Designing a minibinder against an archaeal flavohemoprotein

Let's begin with an isoleucine. It sat on a strand of our target, a flavohemoprotein from Archaea, offering its backbone for hydrogen bonds and its greasy side chain for packing. Our starting binder, 63 residues folded into a strand and two helices, made use of both. Every structure here was predicted, and every verdict on binding was computed from those structures rather than measured.

Here is the target: MLKPMDEISINGPYGVFTLPDKPSSIGMIALGIGVTPSISMIRYSTKKCNHKILLLHINNDRDSAPYIDELESLVCNNFRLFELFSYSLKDVGEWIKDMSREEMVEYWYVSGDPVNVRATRQILLNSGVKSSCIKTEEFTGY

And here is the starting binder: GFNITIRITESIESEEQLKKFKKQALDEFDKKAEELGEPEEVFSLYSQLYIILFKLKKKIKKQ

Folding the sequences together gives this model.
Amino acid sequence: MLKPMDEISINGPYGVFTLPDKPSSIGMIALGIGVTPSISMIRYSTKKCNHKILLLHINNDRDSAPYIDELESLVCNNFRLFELFSYSLKDVGEWIKDMSREEMVEYWYVSGDPVNVRATRQILLNSGVKSSCIKTEEFTGY
Amino acid sequence: GFNITIRITESIESEEQLKKFKKQALDEFDKKAEELGEPEEVFSLYSQLYIILFKLKKKIKKQ
Repeated sequence: MLKPMDEISINGPYGVFTLPDKPSSIGMIALGIGVTPSISMIRYSTKKCNHKILLLHINNDRDSAPYIDELESLVCNNFRLFELFSYSLKDVGEWIKDMSREEMVEYWYVSGDPVNVRATRQILLNSGVKSSCIKTEEFTGY
Repeated sequence: GFNITIRITESIESEEQLKKFKKQALDEFDKKAEELGEPEEVFSLYSQLYIILFKLKKKIKKQ
């Protein structure tokens, strides 16, 4: 319910879900609206510091996927976008395996609903990724 | 911390109006970030803008 003359104030930063200091190879797995910090990090990286970013964006279908057009517009040599339109432990696990084989992924970022974030973190651990190389952010109330 | 304020210039009640507002807000956000020297901390505020835009879209769909 926003009307003319109203204002939106955005304050921060609040939290530590942020990129590494040095250009790195990064795998991101984002569920639904959990993609918002991914977009922020990708915009910063492509403008300022050239990380290599792989993003698996998981949604129920293309019509419900937030910001798919914006993400597609950000694709470049340093950012590859993958869409998955159903959460599946098998498909996520295979994507992680495929990306690890193609790239030397140094850090993994997982964001979205708590249940799927925790499941995805466990897949990463089971694949041999050290817990110190996994960052998570859980979104509730969406 | 940083504070970025975006002023509403027209009602946001349709997807067309939201699309226009999104372009305006992102452009204004880019300009203010540039004025602040584009530190990573300011870029992190884009996430909050995207969350706000998502909530607005959901409200419009409920109408």

That isoleucine was the target's I10. The binder's strand paired with the target from M5 to G12, while its second helix lay across I10 and a neighboring surface that included the target's T36, R43, Y67 and E70. A script chose the mutations, and each trial was made on the best design so far, which I'll call the parent.

The first trial combined F2Y and I8V in the binder's strand. Following these mutations, predicted binding was enhanced. Y2 kept the backbone hydrogen bond to the target's G12. The smaller V8 still paired with the target's M5 and D6, but gave up packing on its P4 and I8. These contacts don't explain the gain, and we can't credit either mutation alone. Both went into the new parent.

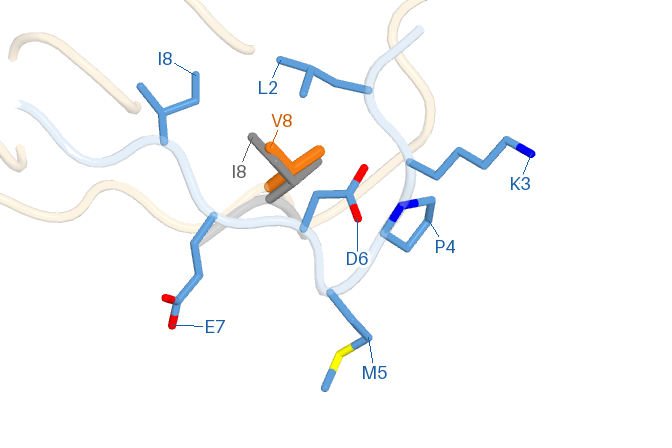
I8V near target L2, K3, P4, D6 and I8, with the old side chain gray, the new one orange and the target's residues blue. In every panel, a dashed line is a polar contact in that particular model; the text counts only contacts that most of the models share.

So here's the deal with the next variant, carrying V8L, D30N, F43L and Q48K: it was predicted to bind far worse. It could not be placed reliably on the target, so there were no new contacts to read. In the parent, D30 formed a salt bridge with target R43, which a neutral asparagine cannot do, but any of the four mutations might have been responsible. None was kept.

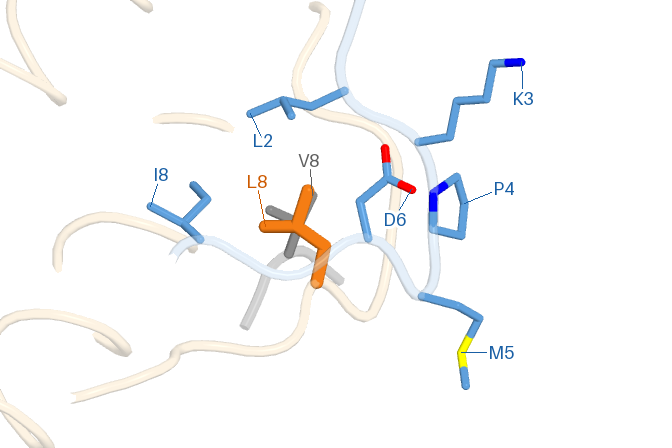
V8L beside target L2, K3, M5 and D6.

Swapped into the parent's second helix, Q48L and L49F impaired modelled binding. Both positions still packed on target I10, but leucine could not make the hydrogen bond that Q48 had offered to the backbone of target N11. That loss may have mattered, as may the extra bulk at 49. The parent stayed as it was.

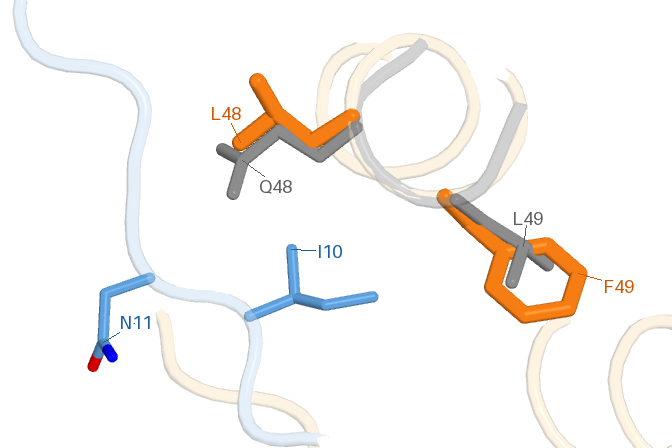
Q48L and L49F with target I10 and N11.

Following E41D, in the same helix, predicted binding was reduced, and the mutation was dropped. Glutamate and aspartate both rested against target P13, and the binder's Y50 even gained a hydrogen bond to target E70. The contacts offer no clear reason, though aspartate is generally less comfortable in a helix.

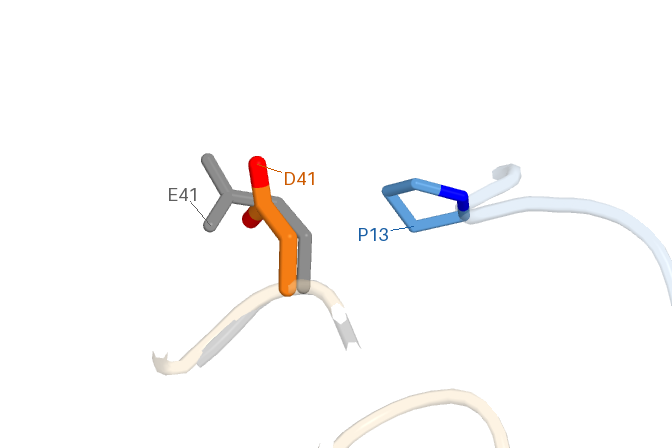
E41D next to target P13.

Now for the variant with F43L alone: it was expected to bind worse, so it was set aside. On the second helix, phenylalanine had packed on the target's R43 and Y44. Leucine kept Y44 but traded R43 for S40 and M41, while the binder's Y46 lost its packing on target S40. Perhaps the flat ring fitted this parent better.

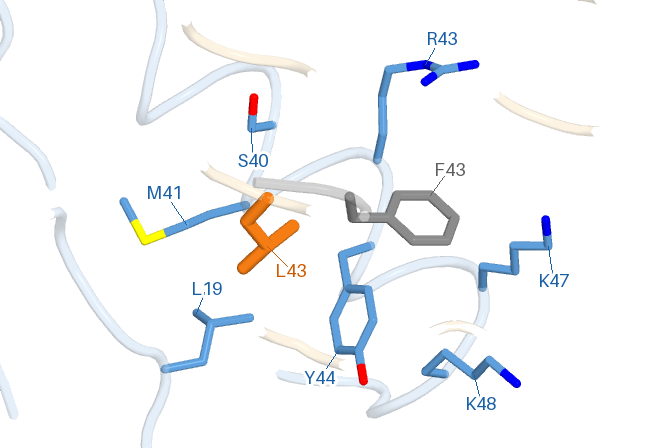
F43L among target S40, M41, R43 and Y44.

Introduced together along the second helix, E40K, F43L, Y46I and F54W boosted predicted binding. Reversing the charge at 40 added a salt bridge to target D21 while preserving a hydrogen bond to the backbone of target L19. The broader W54 kept the packing on the target's I33 and P66 and extended it to Y67. I46 touched target S40 and R43 as tyrosine had, and L43 lay against target Y44 and K48. All four were carried forward. Notice that F43L had hurt by itself, so its companions presumably either outweighed it or changed its surroundings.

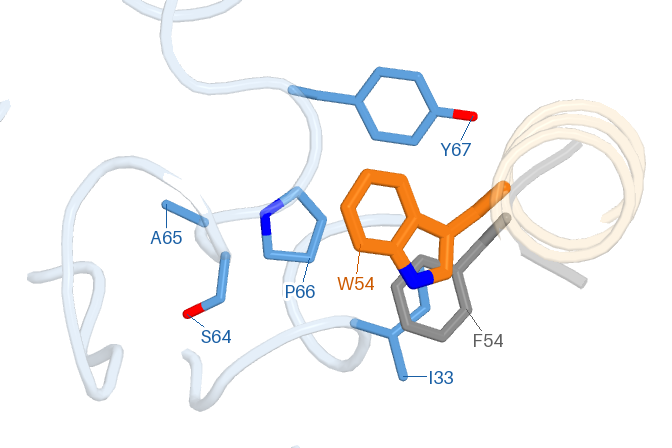
F54W with target I33, P66 and Y67.

Following L49E, in the middle of that helix, computed binding was sharply reduced, and no dependable complex emerged. Leucine had packed on target I10. A charge in such a greasy spot would likely be costly, since it would have to shed water with little in return. L49 stayed.

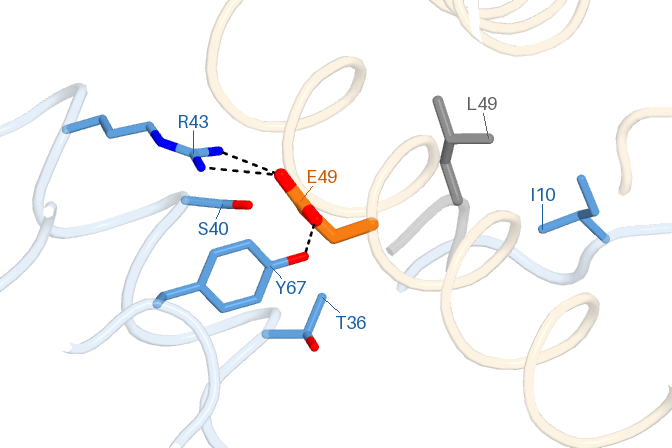
L49E with target I10, T36, S40, R43 and Y67.

Here's the deal with the Y50Q variant, one position along: it was predicted to bind far worse, and was discarded. The parent's tyrosine packed among the target's T36, I39, R43, Y67 and E70, and hydrogen-bonded to E70. Glutamine left the binder's placement uncertain. It can form hydrogen bonds too, but probably could not stand in for a ring with a hydroxyl at its tip.

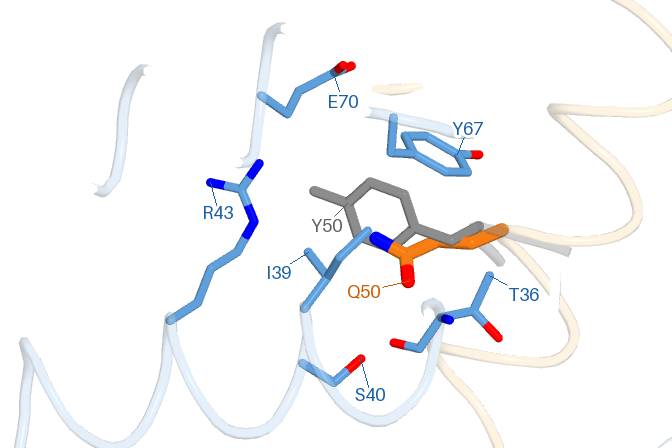
Y50Q among target T36, I39, R43, Y67 and E70.

Swapped into the parent, I12V in the loop and K40Y, S44L and L53F in the second helix severely impaired modelled binding. Y40 still hydrogen-bonded to the backbone of target L19, but the salt bridge to target D21 was gone. L44 pressed on target T18 and S40, which serine had only grazed, while V12 and F53 behaved much like their predecessors. The binder's K22 also lost its salt bridge to target E70. Lost charge pairing and crowding are both plausible causes, and the whole set was dropped.

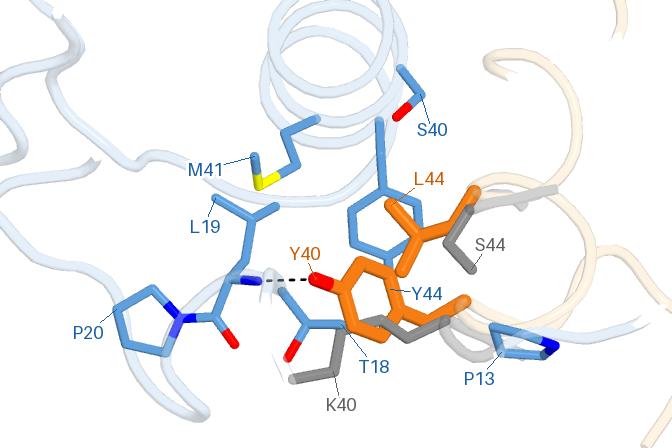
K40Y and S44L near target T18, L19, S40 and Y44.

Following Y50W, predicted binding fell steeply, so tyrosine remained. Tryptophan packed on the same target residues but lacked the hydrogen bond to E70, and farther away the binder's E38 lost its salt bridge to target K47. Apparently, being large and aromatic was not enough for this pocket.

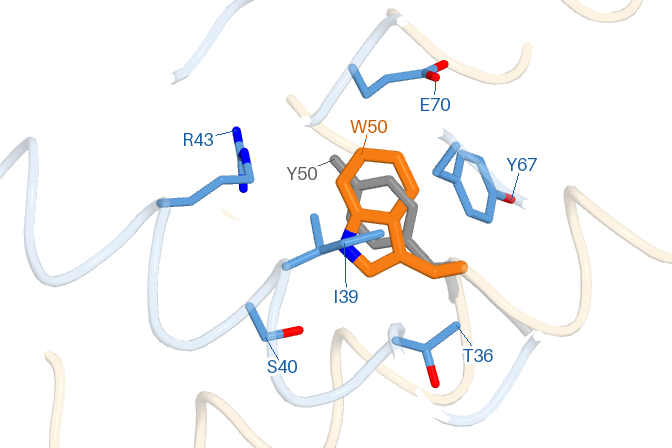
Y50W among target T36, I39, R43, Y67 and E70.

So what about the variant with V8I and Y50F? It was expected to bind far worse, and neither mutation was kept. Isoleucine regained its packing on the target's I8. Phenylalanine, which is tyrosine without the hydroxyl, held most of the old packing but lost touch with target E70. The two effects can't be separated, though the result fits the idea that the hydroxyl mattered.

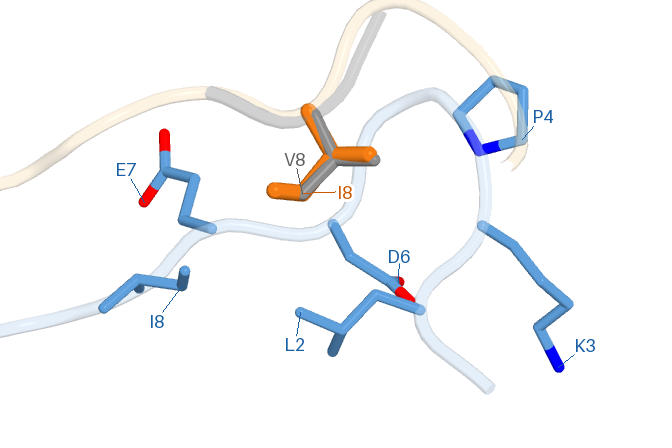
V8I beside target L2, K3, D6 and I8.

Placed in the parent's second helix, L45F boosted predicted binding. Leucine had packed on the target's I10, G12 and P13, and phenylalanine covered N11 as well. Glycine has no side chain, so the strand there may have offered a flat bed for a ring. Nearby, the binder's Y2 gained a backbone hydrogen bond to target N11 and packing on P13, and the binder's N3 settled against N11. This became the parent.

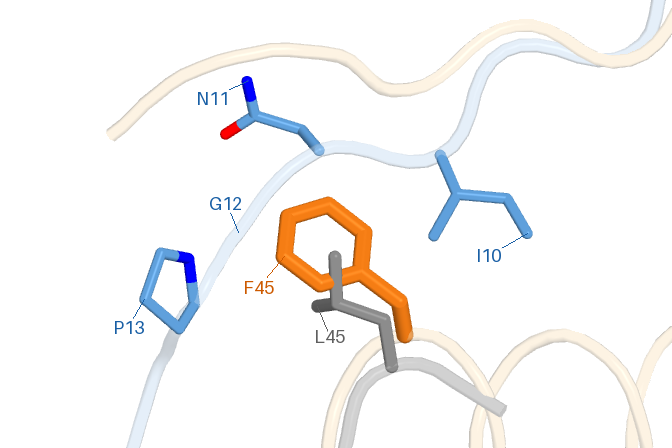
L45F against target I10, N11, G12 and P13.

Following T5I in the strand and F45I in the second helix, computed binding was reduced. I5 still packed on target E7 but had no hydroxyl to bond with target S9. I45 reached only I10, leaving the rest of the ring's patch on the target uncovered. Either loss could account for the outcome, and the parent was retained.

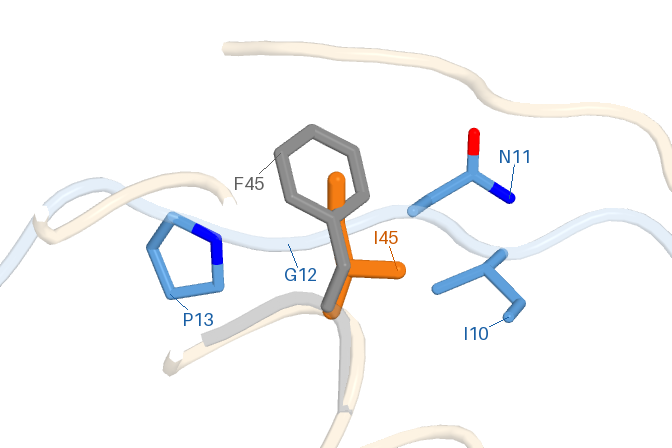
F45I against target I10, N11, G12 and P13.

Here's the deal with the L49I variant: it was predicted to bind far worse, and was rejected. In this parent, leucine only brushed target I10, and so did isoleucine, so direct contacts don't explain so large a drop. Elsewhere, the binder's Y2 and N3 lost contacts with target N11. Isoleucine branches closer to the backbone and may have disturbed the binder's own packing.

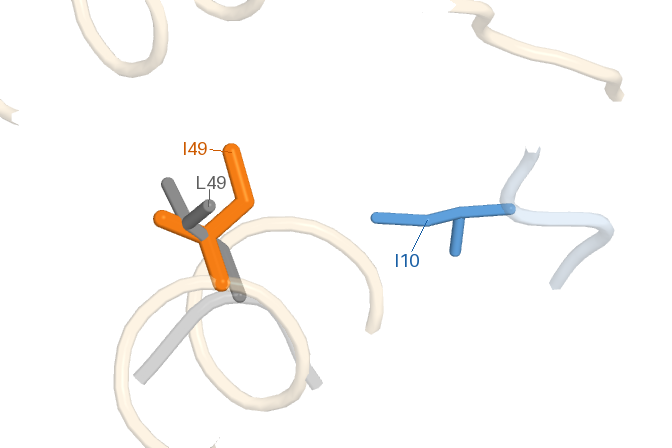
L49I next to target I10.

Swapped into the parent, S11E in the loop and F45N in the second helix greatly impaired modelled binding. E11 picked up packing on target P4, which serine had hardly reached. The small, polar N45, however, only skimmed the target stretch from I10 to P13 where the ring had lain. I suspect the missing ring, although this trial did not isolate it. Both mutations were dropped.

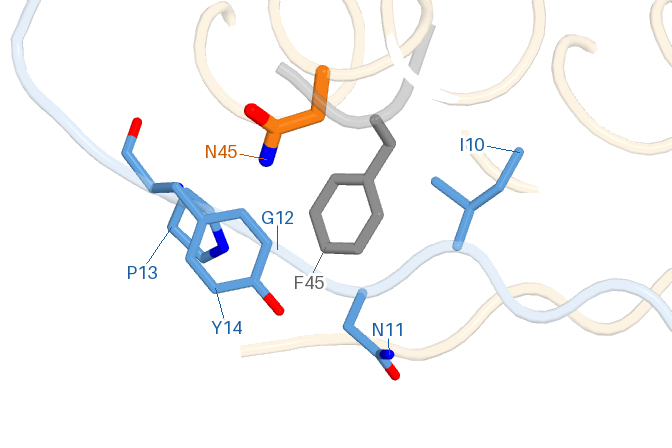
F45N with target I10, N11, G12, P13 and Y14.

Following G1Q, at the binder's very tip, predicted binding was reduced, and glycine stayed. Glycine had lightly touched the target's N11 and G12, and glutamine touched G12 and P13 just as lightly. The binder's Y2 and N3 again lost contacts with target N11, so the added side chain may have nudged the start of the strand.

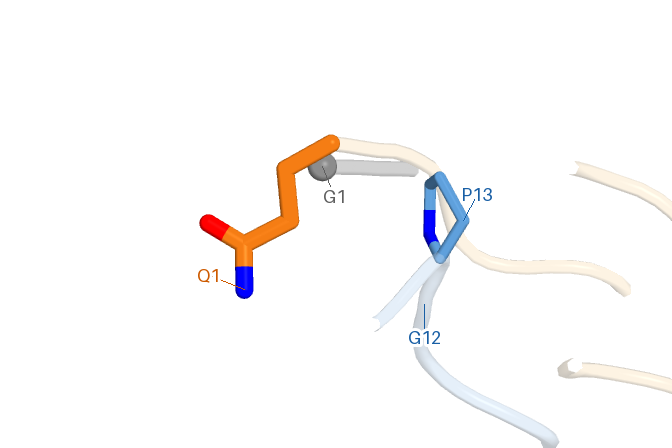
G1Q near target G12 and P13.

The best design overall was therefore the one from the L45F trial. It carried F2Y, I8V, E40K, F43L, L45F, Y46I and F54W, and was predicted to bind far better than the starting binder.

Here is its sequence: GYNITIRVTESIESEEQLKKFKKQALDEFDKKAEELGEPKEVLSFISQLYIILWKLKKKIKKQ

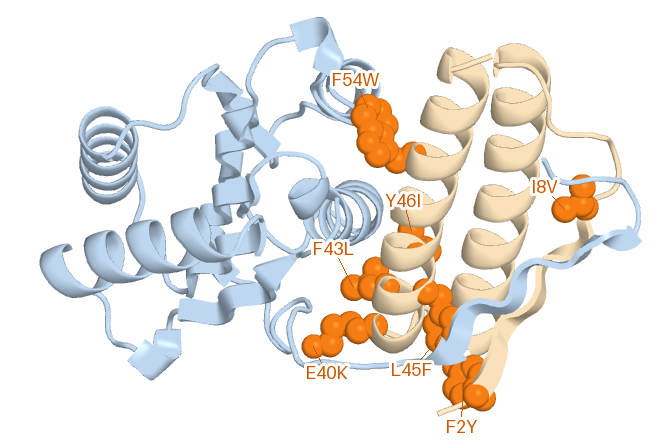
The whole final complex, with the target pale blue, the binder pale orange and the side chains that differ from the start as orange spheres.

So what does this target want from a binder? The predictions favored a strand, binder positions 2 to 8, paired backbone to backbone with the target's own, and hydrophobic side chains gathered around target I10. On the binder's second helix, the clearest preferences were phenylalanine at 45, lying across the target's I10 to P13, leucine at 49, and tyrosine at 50, with its ring packed and its hydroxyl reaching target E70. The favored design also had valine at 8, lysine at 40 facing target D21, glutamine at 48 bonding to the target's backbone, and tryptophan at 54 against target Y67, though these positions were only ever changed alongside others.

As for what to avoid, the predictions went against glutamate or isoleucine at 49, every replacement tried at 50, a shorter acid at 41 and glutamine at 1. They also disfavored combinations that removed the ring at 45 or gave up the side-chain hydrogen bonds and salt bridges of binder positions 5, 30, 40 and 48.